The starting design was a 63-residue minibinder with three helices, set against YhbS, a putative N-acetyltransferase from Alphaproteobacteria. All structures and outcomes here are model predictions, and experiments might show something different.

Target sequence: MHDISISSATNDDASSLAAIRVVAMRPSLEAVGRFDPDRARKRFLETYDPRDTQIVRDGEDLVGFYVVRIRPDHLYLDHVYIHPTHQGRGLGRNIVWSVQDQAREMALPLRLLALRGSPANDFYLSCGFVLEKSDDLDNYYTWQP

Starting binder sequence: MPDLEKMTLRELVRLFGYLARKVRAGKATKEDIEMRAKAFRLILEMNRKDASLRQLSAKKYFQ

Backbone model:
Amino acid sequence: MHDISISSATNDDASSLAAIRVVAMRPSLEAVGRFDPDRARKRFLETYDPRDTQIVRDGEDLVGFYVVRIRPDHLYLDHVYIHPTHQGRGLGRNIVWSVQDQAREMALPLRLLALRGSPANDFYLSCGFVLEKSDDLDNYYTWQP
Amino acid sequence: MPDLEKMTLRELVRLFGYLARKVRAGKATKEDIEMRAKAFRLILEMNRKDASLRQLSAKKYFQ
Repeated sequence: MHDISISSATNDDASSLAAIRVVAMRPSLEAVGRFDPDRARKRFLETYDPRDTQIVRDGEDLVGFYVVRIRPDHLYLDHVYIHPTHQGRGLGRNIVWSVQDQAREMALPLRLLALRGSPANDFYLSCGFVLEKSDDLDNYYTWQP
Repeated sequence: MPDLEKMTLRELVRLFGYLARKVRAGKATKEDIEMRAKAFRLILEMNRKDASLRQLSAKKYFQ
């Protein structure tokens, strides 16, 4: 029996969400020698807007979150982070499908970044995203409705 | 110009999508562009006020 709930974030959630992001990103960033938890926390907090942020809970457990930023010419999925102990349950796919429906309704493309070399790349490709470009750190993906 | 402030969120999203397609096809008039911009502002405003609407979309895929 699972008890998944989605709720909007508040200002009080900022610290715990930053912690989830650090835990979720650590293996990928360590693999490329770029893990810096203080920088990761600071970068998240600089753009934190609880009005754009949805929290995923299983019962009382905070298991993940995601951020959708609405722009005039695209939607941007800024963060999708699931705590490692809850990965493999299809939660990330359910999040992406829900945001793709929102993008389809608005007739806007959906954009996101994935860290180069991380398993997120294969995941987003399987969701129908197309690689648009790359830089030193990230692959840039677009999904067209 | 229709009165966009009286439209529901669903109606605004449908109108926005129609106008967005018209702009992409290169067929939008100046009035269409202005209406698209107004619809966008109202959608953003309404979507940020009502967290339950965002949660309803998400619940479809978690239940």

The binder's first helix laid Val13, Phe16 and Arg21 along target residues Glu105 to Leu108. Its second helix put Phe40 on the target's Ile70, Arg71 and Pro72, and paired Arg48 with target Asp49 and Asp52. Near the binder's C-terminus, Tyr61 rested on a target helix, and Phe62 lay between that helix and the strand carrying target Ile4 and Ile6. Each trial edited the working design, meaning the best design up to that point.

Upon V13E/G17E, the complex was predicted to form far less readily. The binder's Val13 had rested against target Glu105, while Gly17, a turn along the first helix, grazed the same patch. The variant had no reliable placement on the target. Repulsion between the new glutamates and target Glu105 is a likely cause, though the trial did not separate the edits.

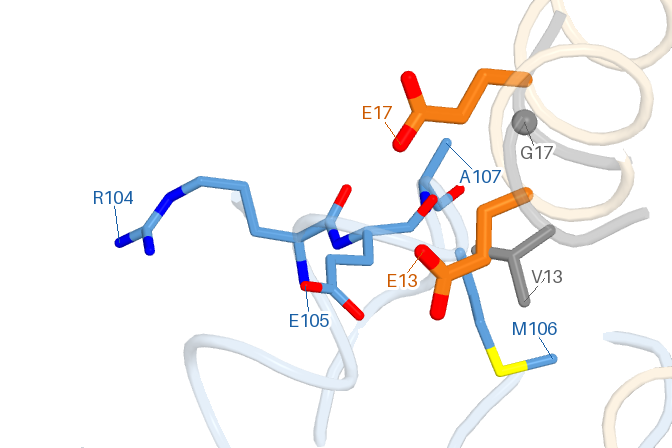
V13E/G17E laid onto the earlier design's pose, with old side chains in gray, new ones in orange and target Arg104, Glu105, Met106 and Ala107 in blue. Throughout, dashed lines are the polar contacts of just the one model drawn; the text counts only contacts that most of the models share.

The next trial examined I43W/Y61N, and predicted binding was greatly diminished. The binder's Ile43 had touched target Met106, and its Tyr61 had spread over target Asn94, Trp97, Ser98 and Asp101. No dependable complex emerged. Tryptophan may have been too bulky, asparagine too small and polar, or both.

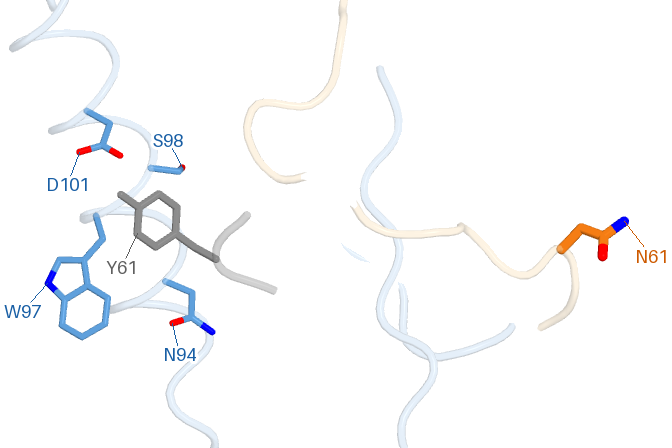
Y61N laid onto the earlier design's pose, beside target Asn94, Trp97, Ser98 and Asp101.

After A20T/L44I, the modelled interface was more stable. Ala20 in the binder's first helix and Leu44 in its second had only brushed the target. Now Thr20 packed against target Ala107 and Ile44 against target Ile70, although the binder's Gln55 slipped off target Ser7. Both new side chains branch close to the backbone, which may have filled small gaps, but neither can take the credit alone. The pair entered the working design.

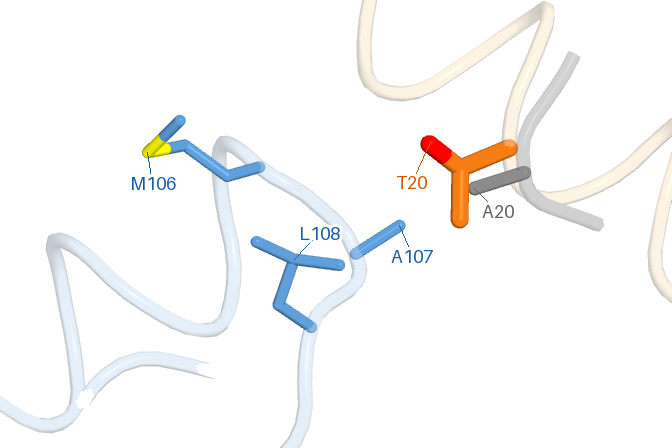
A20T with target Met106, Ala107 and Leu108.

Variant S57T roughly matched the working design in predicted affinity. Ser57, in the binder's third helix, had been just within reach of target Ser98 and Gln102, and threonine formed a hydrogen bond to the backbone of that Ser98. Such a bond may do little more than replace one to water. The edit was not kept.

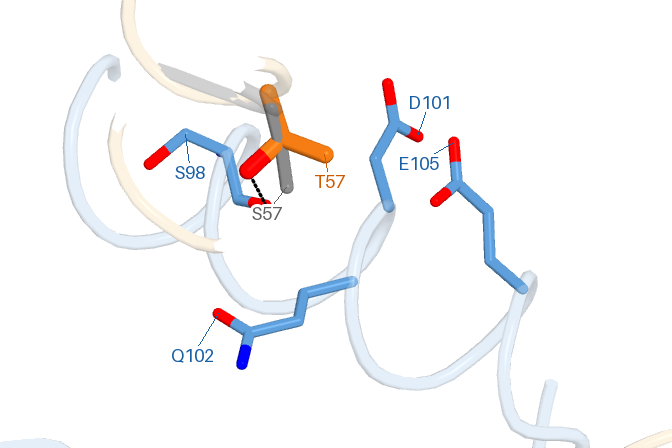
S57T with target Ser98, Asp101, Gln102 and Glu105.

The binder was then altered by V13D, and its predicted grip loosened sharply. Valine's packing against target Glu105 gave way to a complex too uncertain to interpret. This single edit showed that an acid at binder position 13 was enough for a large loss, probably because it put like charges together and removed a nonpolar contact.

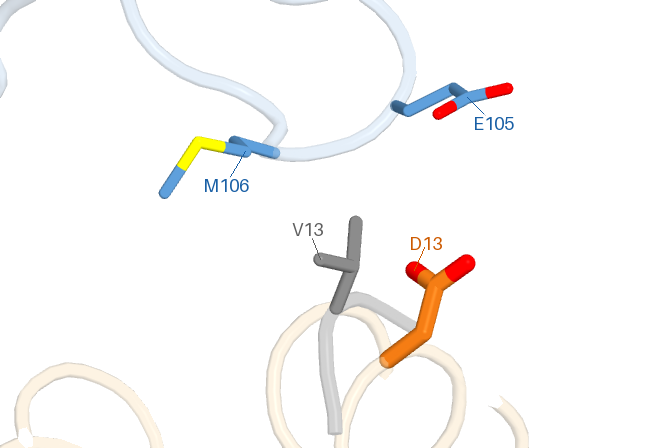
V13D laid onto the earlier design's pose, near target Glu105 and Met106.

With Y61L, the complex was expected to form less readily. At the end of the binder's third helix, leucine still touched target Trp97 and Ser98, but it lost the packing and hydrogen bonds that Tyr61 had made with target Asn94 and Asp101. Being hydrophobic was apparently not enough to replace a broad ring with a polar tip.

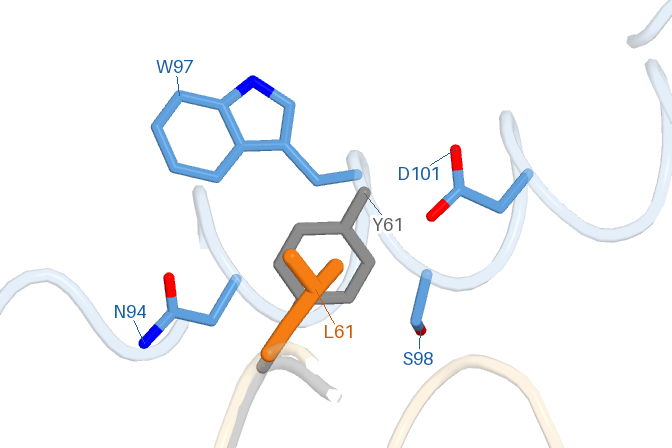
Y61L with target Asn94, Trp97, Ser98 and Asp101.

When A51N was examined, computed binding was essentially unaffected. Ala51, in the loop before the binder's third helix, had skimmed target Ser8. Asparagine packed against that serine and hydrogen-bonded to both it and target Gln54, while the binder's Arg54 gained a bond to the backbone of target Val68. The cost of stripping water from these polar groups may have cancelled the gain, and alanine stayed.

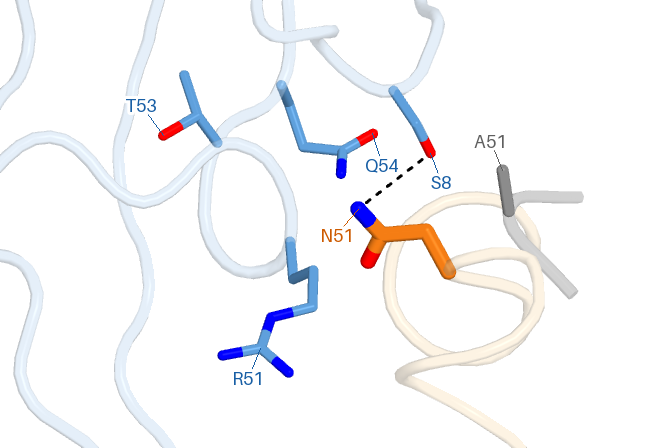
A51N with target Ser8, Arg51, Thr53 and Gln54.

The interface after R54D/Q63V was predicted to be far less stable. In the working design, the binder's Arg54 hydrogen-bonded to the backbone of target Arg51 and leaned on target Gln54, whereas its terminal Gln63 had no lasting contact. The variant could not be placed with confidence. A short acid may fit poorly near target Asp52, but a contribution from Q63V cannot be excluded.

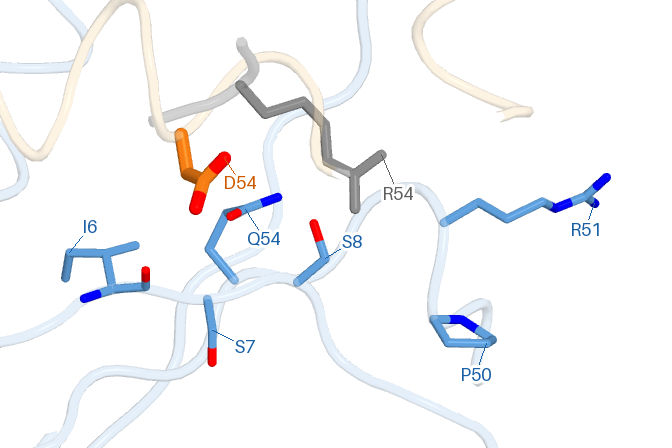
R54D with target Ile6, Ser7, Ser8, Pro50, Arg51 and Gln54.

For variant A51G, predicted affinity increased relative to the working design. Like the alanine before it, glycine hardly met the target, lying just within reach of its Ser8 and Gln54. However, the backbone of the binder's neighbouring Asp50 gained a hydrogen bond to target Ser8, while binder Ile43 left target Met106. Glycine permits backbone angles that other residues resist, so the loop may have settled more comfortably. A51G was carried forward.

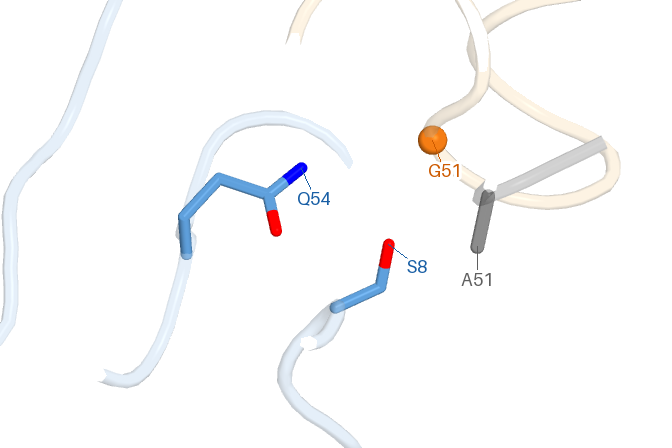
A51G with target Ser8 and Gln54.

Altering the binder by F16I greatly loosened its modelled grip. Phe16, on the first helix, had spanned target Met106 and Leu108, but isoleucine reached only Met106. A new hydrogen bond from binder Arg54 to the backbone of target Asp52 did not compensate. This hydrophobic patch seems to need the reach and flat face of the ring.

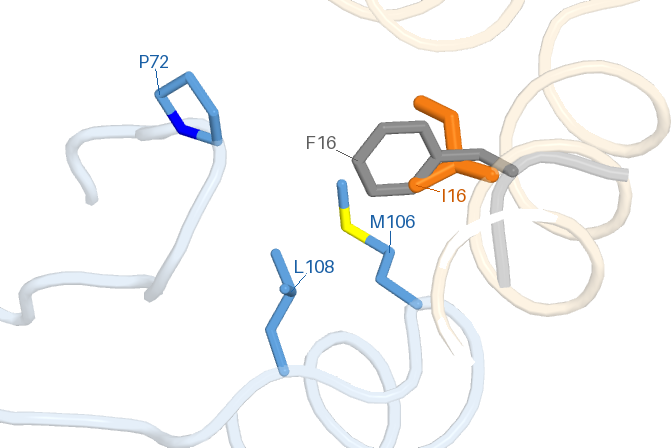
F16I with target Pro72, Met106 and Leu108.

Upon F62K, the complex was predicted to form less readily. The binder's Phe62 had nestled among target Ile4, Ile6, Asn94 and Ile95, where lysine found no steady contact. Next door, binder Tyr61 picked up target Ile4 but lost its backbone bond to target Asn94 and its contact with Trp97. A charged side chain was probably a poor match for this largely nonpolar site.

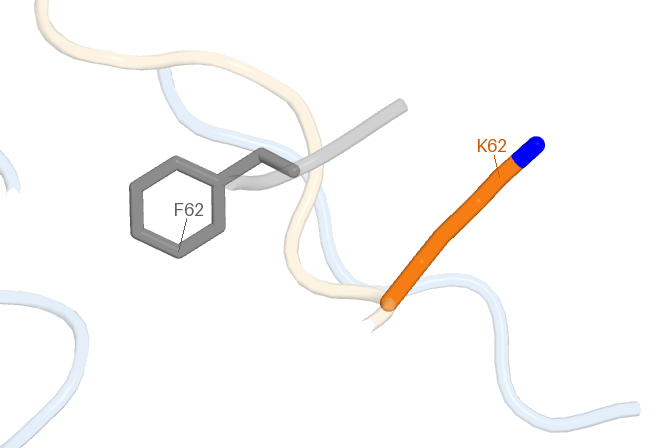
F62K, with the old binder laid onto the new pose and no target residue close enough to be drawn.

Next came R36W/Y61L, which diminished predicted binding severely. Arg36, in the binder's second helix, had hydrogen-bonded to the backbone of target Pro72, and binder Tyr61 had held its usual place on the target helix. The variant had no trustworthy bound arrangement. Y61L alone had cost less, which suggests that R36W added to the damage, although that comparison involved an earlier working design.

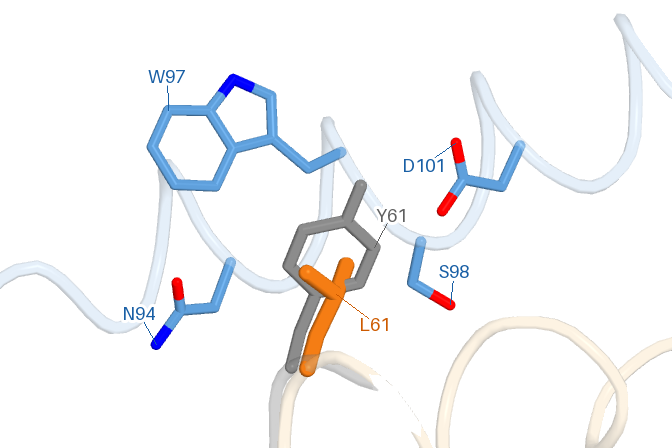
Y61L, from R36W/Y61L, with target Asn94, Trp97, Ser98 and Asp101.

After Y61P, the computed interface was much less stable. Proline held none of the tyrosine's contacts with target Asn94, Trp97, Ser98 and Asp101, and farther away the binder also lost contacts with target Ser8 and Asp52. Proline lacks a backbone amide hydrogen, so it may have distorted the end of the third helix as well as removing the aromatic ring.

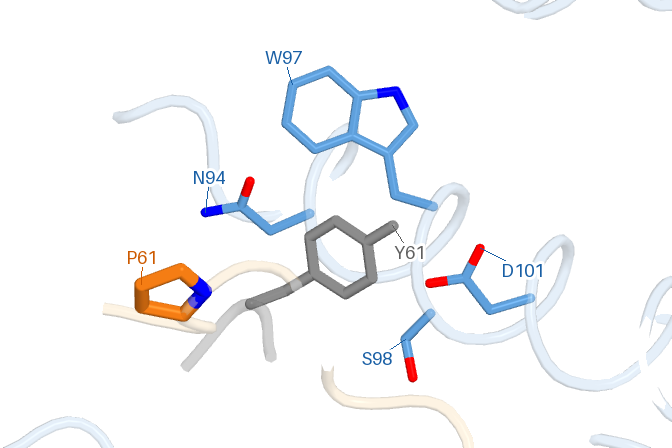
Y61P with target Asn94, Trp97, Ser98 and Asp101.

Variant L53F was about level with the working design in expected affinity. Leu53, in the binder's third helix, had touched target Gln102, and phenylalanine extended to target Ile70 and Met106 too. Binder Arg10 gained a salt bridge with target Glu105 and binder Arg54 a backbone bond to target Gln102, while the bond from binder Asp50 to target Ser8 disappeared. The contacts do not explain why so much change brought no benefit. Leucine was retained.

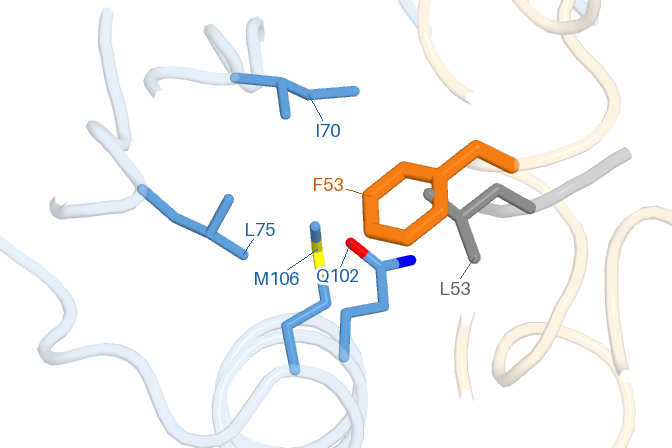
L53F with target Ile70, Leu75, Gln102 and Met106.

The binder was altered by F62L, and its predicted grip stayed much as it was. Leucine lost target Ile4 but kept Ile6, Asn94 and Ile95. Polar contacts shifted too, with binder Lys60 and Tyr61 losing their salt bridge and hydrogen bond to target Asp101. Set beside F62K, this suggests that binder position 62 needs hydrophobic bulk more than a ring as such. The working design kept phenylalanine.

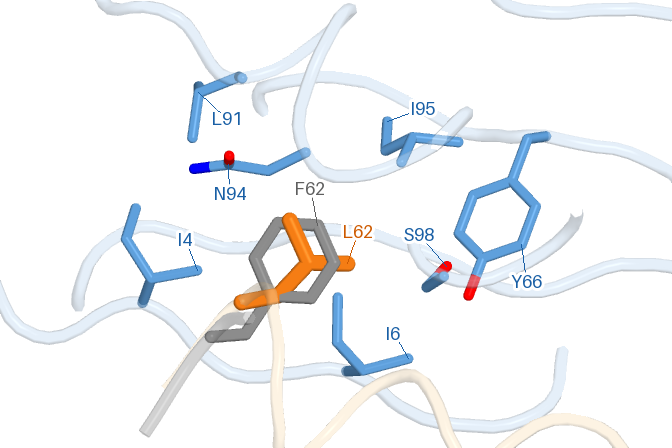
F62L with target residues including Ile4, Ile6, Leu91, Asn94 and Ile95.

Upon R54M, the complex was predicted to form far more readily. Arg54, in the binder's third helix, had bonded to the backbone of target Arg51 and lain against target Asp52, Gln54 and Val68. Methionine kept target Gln54 and Val68 and added Gln102. Elsewhere, binder Leu53 reached target Ile70, and binder Gln63 made a backbone-to-backbone hydrogen bond with target Ile4. A flexible, uncharged chain plausibly suited the surface around target Val68 without the cost of burying a charge. R54M joined the working design.

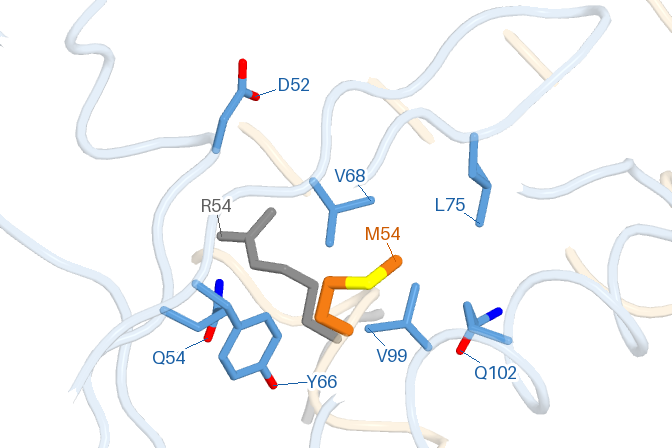
R54M with target residues including Asp52, Gln54, Val68 and Gln102.

When V13I/Q55N was examined, modelled binding was diminished. Isoleucine sat against target Glu105 as valine had. The binder's Gln55 had hydrogen-bonded to target Gln54 and the backbone of target Ile6, but asparagine, one carbon shorter, scarcely reached either. The bond between binder Gln63 and target Ile4 also went. The contacts point toward Q55N, though neither edit was tested alone.

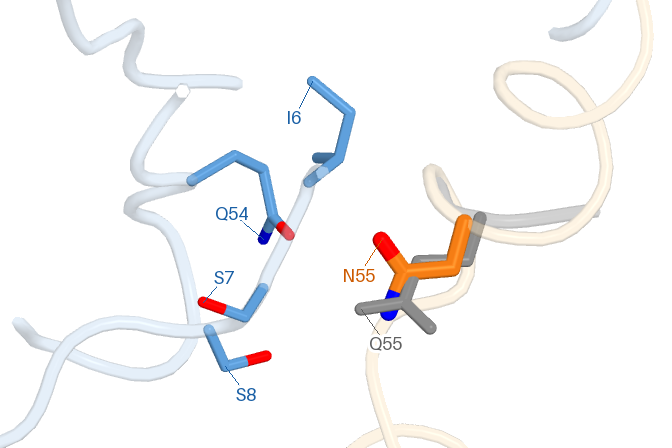
Q55N with target Ile6, Ser7, Ser8 and Gln54.

The interface after G17A/S57N was predicted to be about as stable as before. Alanine packed against target Met106, which the binder's Gly17 had only grazed. Asparagine traded the serine's hydrogen bonds and packing with target Gln102 for a bond to target Glu105. Binder Met54 gained target Ile70, while binder Gln63 lost its bond to target Ile4. Gains and losses may have balanced, and the pair was not kept.

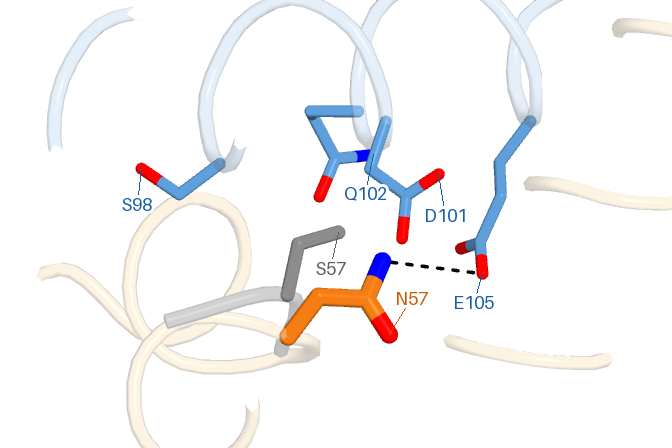
S57N with target Ser98, Asp101, Gln102 and Glu105.

The best design overall carried A20T/L44I/A51G/R54M. It ranked far above the start in predicted binding, and its interface was modelled with confidence.

Final binder sequence: MPDLEKMTLRELVRLFGYLTRKVRAGKATKEDIEMRAKAFRLIIEMNRKDGSLMQLSAKKYFQ

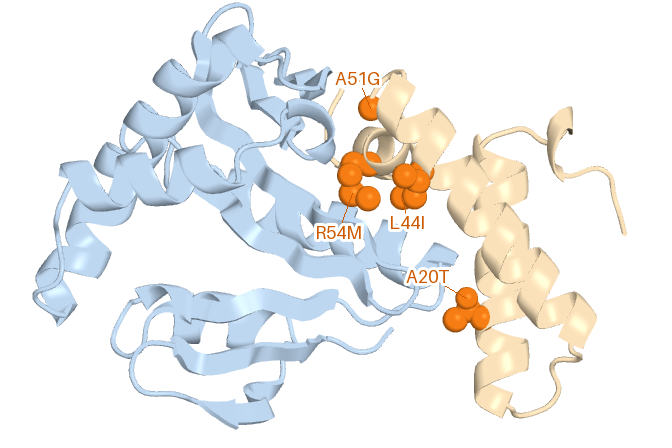
The whole final complex, with the target in pale blue, the binder in pale orange and the side chains that differ from the start as orange spheres.

Against this target, the predictions favor well-fitted nonpolar packing along all three binder helices. On the first, they favor valine at position 13 against target Glu105 and phenylalanine at 16 across target Met106 and Leu108. Binder Thr20 and Ile44 were favored as a pair, meeting target Ala107 and Ile70. The binder's Phe40 covered target Ile70 to Pro72 in both the starting and final designs, but was never varied.

Further along the binder, the predictions favor glycine in the loop at 51 and, most strongly, methionine at 54 against target Gln54, Val68 and Gln102. They also favor tyrosine at 61, a hydrophobic side chain such as phenylalanine or leucine at 62, and probably the reach of glutamine at 55. They argue against an acid at 13 and probably at 54, isoleucine at 16, leucine or proline at 61, and lysine at 62. New side-chain hydrogen bonds from binder positions 51 and 57 brought no predicted gain, so an added contact alone is a weak reason to keep an edit.